Mutating a minibinder against a DUF4886 domain-containing protein

The target is a DUF4886 domain-containing protein from the Terrabacteria group.

Target sequence: MRILMLGNSFTFTNNLPQRLAGLTGAEVVHHTRGGARLSEHLNPGTKLGAQTQAALKNERWDYVVLQEMSHGPITTPKRFFSSVKLLCEQIRENGAVPVLYATWAYQKGGDKLAAKGWDYDEMARSMSGAYHRAAQENHALIADVGQRFYELSDAQDLYAPDGVHPNELGSRIAAQTIAAVIQSHKERQL

Starting binder sequence: QSAGLEFLEAAFAEAEAEYGGSDEEADKSFVDDLLDVLNVARNALELYREDLEESGDPALLRDDFEETLETLVQEAIGIIEKFFSR

Co-folded model of the target and the binder:
């Protein structure tokens, strides 16, 4: 089984791809760049986009995991929805199954959330709503890691000191949530 | 006219001038990696201009674009630091 992950540091930090490989027994490959948006994966004029376009055209994948830049689903929603739609079309043409890795609100009470002037609960709800809508419109699976962060953050710290990136526990929860979605789907196909 | 984009253009130009004629793979990769970051930044500017034409919140898009450029500048700095620490 081969899994391709498209994203940025929310995907590559704390060995998340390796954790996902351990949980699923899959070969996991990631195409990531710090700060990358999904639209970059569609642009063959960049190294990241050329790499992803070639992999979707010339290689076989079972699942392709999609992760958008931290706040892209709510700050540039048209770009987010368009990128997901176009990538999902390519993924299905490859014969693979798209999986949306829905990420989280910035840490409650953290400096980055305050600097943006955003409400924690509104950011969490809006992020989840955008990813769920994208999954429904494109018939993609969804691993709602952001909702897991929202449910757990009162009892556990899931963020790095910057209140944006995941700490090791946060990345473990992300890998477990993604793995559970993939394994459940695989079991339904048998 | 953005300071981030000017930095990326200058960094590539300096790398190309110093290492562009080298046969060493590390030097070629260094120049190519800085060019790639610059191309990503140029594409982000193009997309930002397109998004502005349809936006009801141009201040939000500007902040988003500035954040994108800052990230790319830090990536270029990381490439430079890694190259000179080899």

All structures and binding outcomes described here are computed predictions, not measurements.

The first step makes the mutation D27E in helix 2 of the binder, where Asp27 has no lasting contact with the target. With D27E, the predicted affinity falls sharply, and the starting design remains the incumbent, the best design so far. Glu27 makes no regular contact either, while binder Glu54 loses its salt bridge to target Lys78. The contacts do not explain so large a drop.

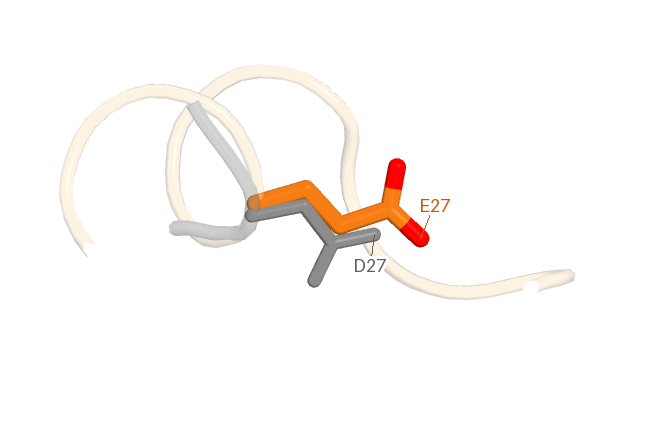
The D27E site, with no target residue near enough to draw; close-ups show the old side chain in gray, the new one in orange and target residues in blue. The close-ups each come from a single predicted structure, whose polar contacts are dashed; the text follows the consensus of the predictions, so the two can differ.

Next, E24D shortens binder Glu24, a loop residue with no steady partner on the target. The mutation has an essentially neutral influence on predicted binding and is not kept. Asp24 also stays out of the interface, which probably accounts for the indifference.

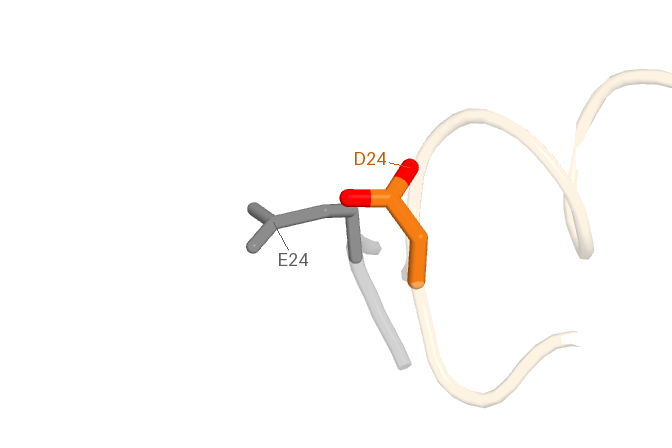
The E24D site, with no target residue near enough to draw.

L60H replaces Leu60, which rests against target Thr75 from helix 3 of the binder. In the model, L60H appears to impair binding, and the leucine stays. His60 still lies against Thr75, so the loss may come from partly burying a polar ring where an aliphatic side chain fits better.

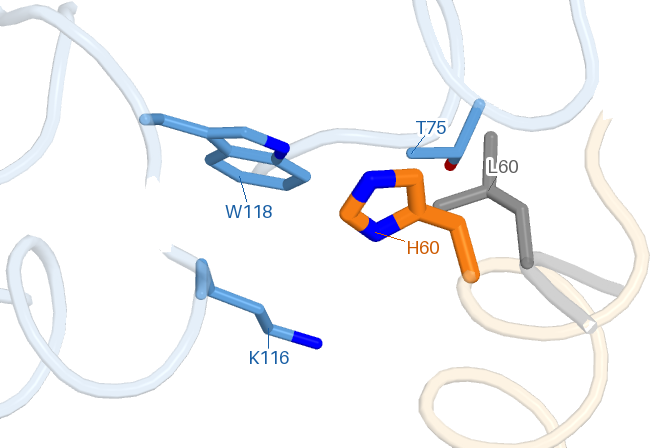
L60H beside target Thr75, Lys116 and Trp118.

D33K reverses the charge of binder Asp33, a helix 2 residue that forms a salt bridge with target Lys47. The binder bearing D33K is predicted to engage the target less tightly than the incumbent does, and is set aside. Lys33 only grazes Lys47, and the bridge from binder Glu54 to target Lys78 also disappears. The likely cause is that an attractive pair has become two positive charges.

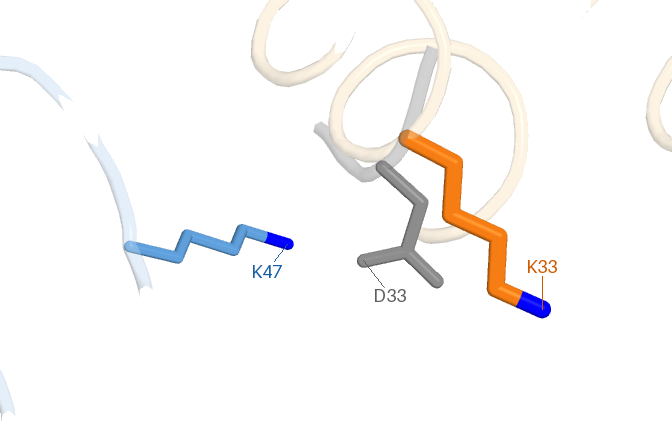
D33K beside target Lys47.

D64I puts a branched hydrocarbon in place of binder Asp64, which pairs with target Arg37 from helix 3. With D64I, the computed affinity stays about where it was, and the incumbent stands. Ile64 gives up the salt bridge and settles against target His71 and Thr75, suggesting that nonpolar packing here roughly repays the lost ion pair.

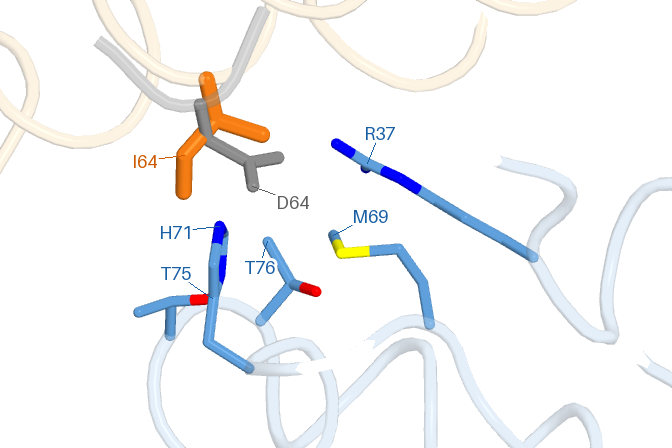
D64I among target Arg37, Met69, His71, Thr75 and Thr76.

The step L47K/L72I changes binder Leu47, which leans on target Arg79 from helix 2, and binder Leu72, which just reaches target Arg33 from helix 3. The pair disfavors binding in the prediction and is dropped. Ile72 remains marginal. Lys47 keeps the packing and adds a backbone hydrogen bond with Arg79, but brings its own positive charge close to the arginine. Repulsion is a plausible cause, although the two mutations are not tested apart.

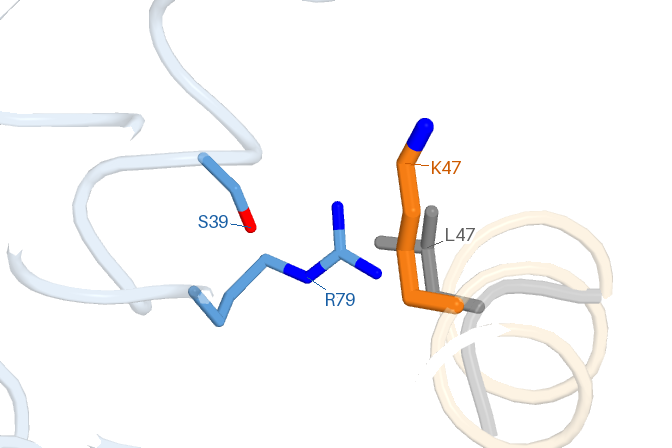
L47K beside target Ser39 and Arg79.

D36Y alters binder Asp36 in helix 2, which lies against target Lys47 and hydrogen-bonds to its backbone. D36Y appears to impair predicted binding severely, and the aspartate is retained. The variant cannot be placed reliably on the target, so its contacts are unknown. A bulky phenol probably cannot reproduce a small carboxylate's close approach to the main chain.

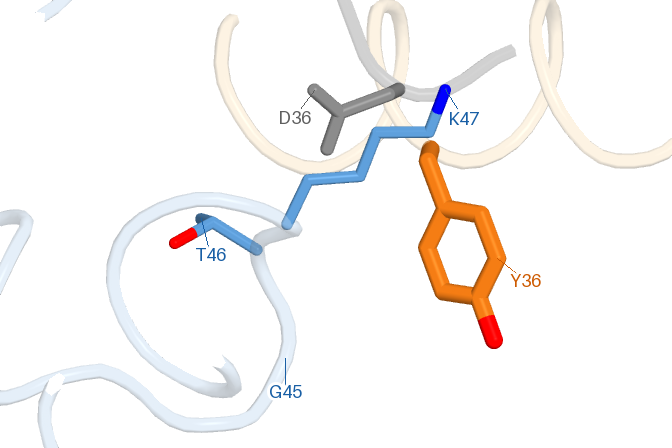
D36Y beside target Gly45, Thr46 and Lys47.

D36Y/L60H combines two earlier mutations, replacing binder Asp36 at target Lys47 and binder Leu60 at target Thr75. This binder is expected to engage the target far less tightly than the incumbent does, and neither change is kept. Again no trustworthy bound arrangement emerges. D36Y alone is enough to produce that result, and L60H offers no rescue.

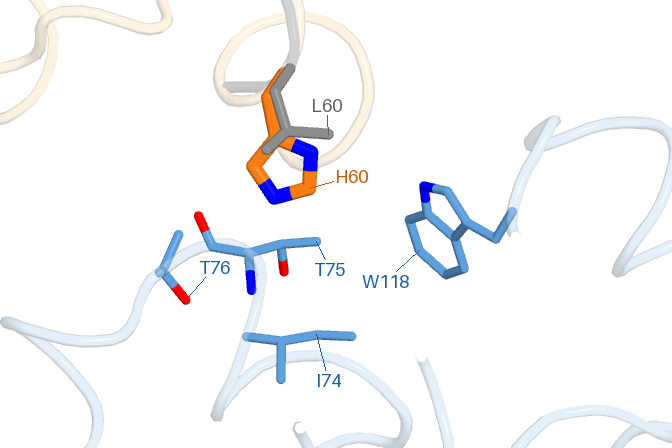
L60H in the double variant, laid onto the earlier design's pose, with target Ile74, Thr75, Thr76 and Trp118.

T71I changes binder Thr71 in helix 3, which only brushes target Gly34. With T71I, the predicted affinity rises, and the variant becomes the incumbent. Ile71 packs against target Gly35. Glycines leave the backbone of this loop accessible, and a larger, wholly nonpolar side chain probably covers it better than threonine can.

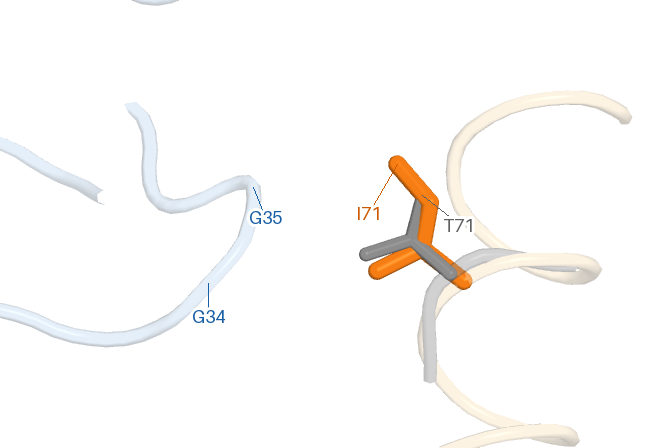
T71I beside target Gly34 and Gly35.

On this background, V40L enlarges binder Val40, which nestles against target Glu40 and Thr46 from helix 2. V40L strongly disfavors modelled binding and is discarded. The position of the binder on the target becomes uncertain, leaving no contacts to interpret. The space may simply be too confined for leucine's longer reach.

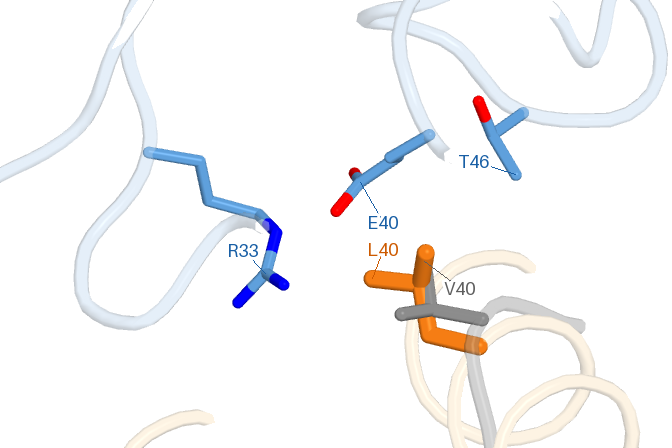
V40L beside target Arg33, Glu40 and Thr46.

E67T/I71N alters two residues of binder helix 3. Glu67 hydrogen-bonds to target His71 and forms salt bridges with target Lys112 and Lys116, while Ile71 covers target Gly35. Together the mutations appear to impair computed binding, so the incumbent is unchanged. Neither new residue holds a steady contact, and target Arg37 trades a hydrogen bond with binder Thr68 for a salt bridge with binder Asp51. Lost charge pairing and lost packing may both contribute, in unknown shares.

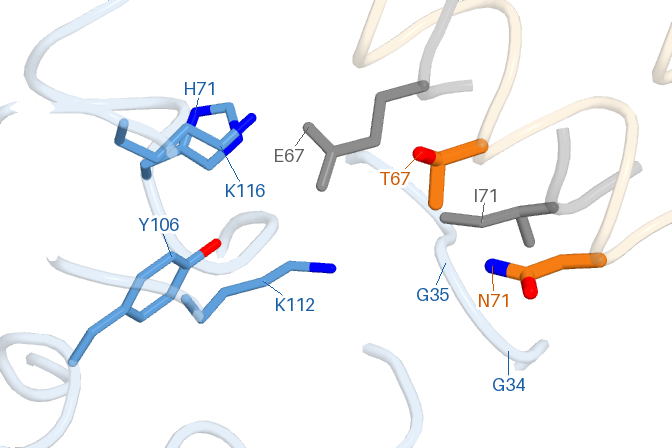
E67T/I71N with target Gly34, Gly35, His71, Tyr106, Lys112 and Lys116.

V40T returns to binder Val40 and its seat on target Glu40 and Thr46, exchanging a methyl group for a hydroxyl. The binder bearing V40T is predicted to hold the target less tightly than the incumbent does, so valine stays. Thr40 merely skims target Arg33, Glu40 and Thr46, and binder Asp64 and Thr68 lose their bonds to target Arg37. Read alongside V40L, this suggests that the site needs both valine's compact shape and its nonpolar surface.

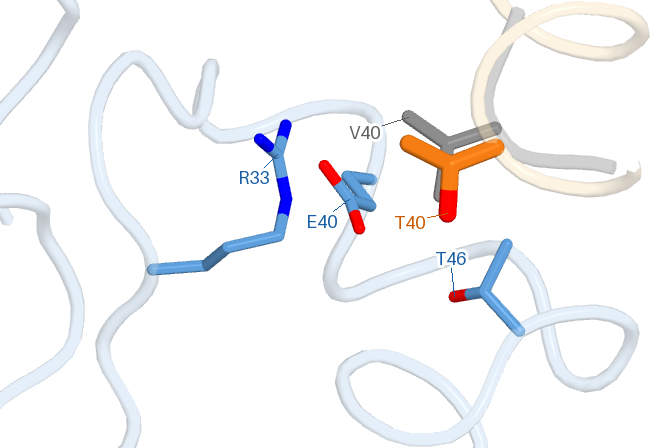
V40T beside target Arg33, Glu40 and Thr46.

A3P/N43T changes binder Ala3 in helix 1, which has no regular target contact, and binder Asn43 in helix 2, which hydrogen-bonds to the target's own Asn43. With both mutations, the expected affinity is about the same, and neither is carried forward. Pro3 stays out of the interface and Thr43 preserves the hydrogen bond, which probably explains why little changes.

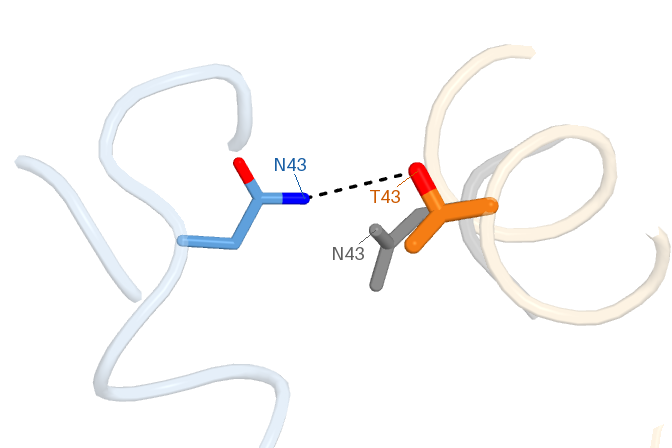
The binder's N43T beside target Asn43.

L47E places an acid at binder position 47, where leucine lies against target Arg79. L47E favors binding in the prediction and joins T71I in the incumbent. Glu47 retains the packing, forms salt bridges with target Arg37 and Arg79, and hydrogen-bonds to target Ser39. Its neighbors adjust: binder Asp51 gains a bridge to Arg37 and contact with target Thr76, and binder Leu60 reaches target Trp118. Meanwhile binder Asp64 and Thr68 release Arg37, and binder Glu67 loses its hydrogen bond to target His71. Glutamate likely suits the site because its methylene groups still pack while its carboxylate complements the arginines.

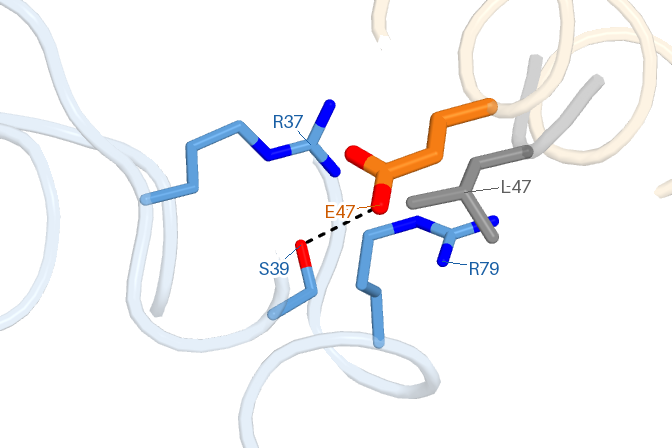
L47E beside target Arg37, Ser39 and Arg79.

N43A/D64M replaces binder Asn43, the hydrogen-bond partner of target Asn43, and binder Asp64, which now hydrogen-bonds to target His71 and pairs with target Lys116. The combination appears to improve modelled binding, and both mutations enter the incumbent. Ala43 hardly reaches its former partner, whereas Met64 spreads across target His71, Thr75 and Thr76. Binder Tyr48 and Glu75 gain packing against target Arg37 and Arg33, respectively, although the salt bridges from binder Glu47 to target Arg79 and from binder Glu67 to target Lys112 are lost. Flexible methionine may fit this patch especially well, but isoleucine here was neutral on an earlier background, and neither of the present mutations can be credited alone.

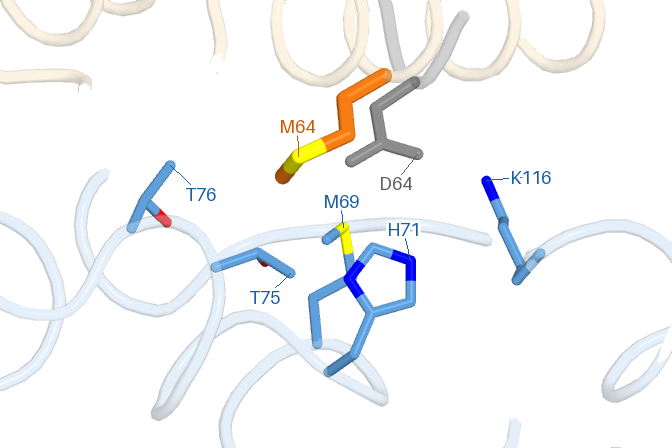
D64M among target Met69, His71, Thr75, Thr76 and Lys116.

E47R reverses the charge of binder Glu47, which pairs with target Arg37, hydrogen-bonds to target Ser39, and meets target Arg79 through packing and a backbone hydrogen bond. The binder bearing E47R is computed to engage the target less tightly than the incumbent does, and glutamate stays. Arg47 lies against both arginines, putting like charges close together. Packing is also lost between binder Tyr48, Asp51 and Met64 and target Arg37, Arg79 and Thr76, respectively. Repulsion is the likely reason, consistent with both the lysine and glutamate variants.

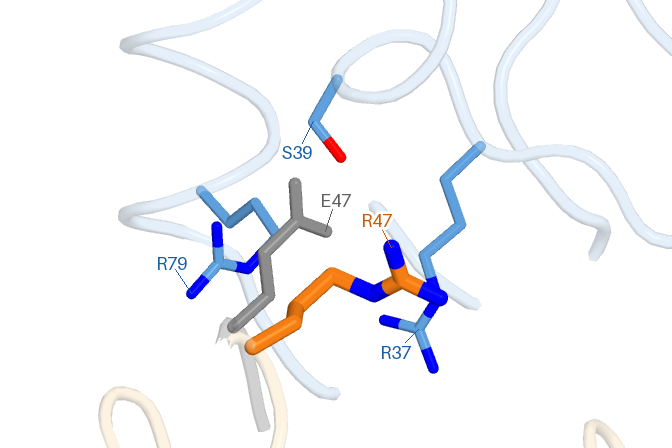
E47R beside target Arg37, Ser39 and Arg79.

The best design overall carries N43A/L47E/D64M/T71I. It is predicted to bind far better than the starting design, and its interface is modelled with confidence.

Final binder sequence: QSAGLEFLEAAFAEAEAEYGGSDEEADKSFVDDLLDVLNVARAALEEYREDLEESGDPALLRDMFEETLEILVQEAIGIIEKFFSR

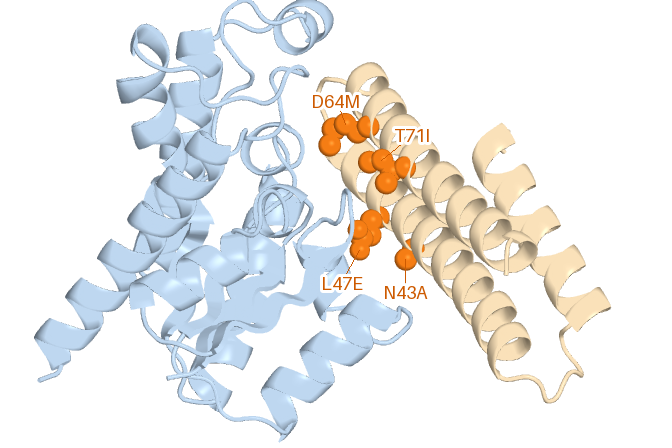
The whole final complex, with the target in pale blue, the binder in pale orange and the side chains that differ from the start as orange spheres.

The predictions favor a binder whose helices 2 and 3 meet the target's basic residues with acids. Binder Glu47, Glu50 and Asp51 face target Arg37 and Arg79, and binder Asp33 and Asp36 hold target Lys47 by its side chain and backbone. Binder Glu67 pairs with target Lys116 and binder Glu75 with target Arg33. Single mutations support the acids at positions 33, 36 and 47, while the case for the others rests mainly on modelled contacts.

Between these charges, the predictions favor nonpolar side chains of fitting size: a compact valine at binder position 40, leucine at 60 against target Thr75 and Trp118, and isoleucine at 71 over the target's Gly34 and Gly35 loop. Methionine at 64 is favored in company with alanine at 43. The changes to avoid in the binder are positive charge at 33 or 47, a bulky ring at 36, a longer or more polar residue at 40, histidine at 60, and small polar residues at 67 and 71 together. Aspartate is also best left at 27, although the contacts do not show why.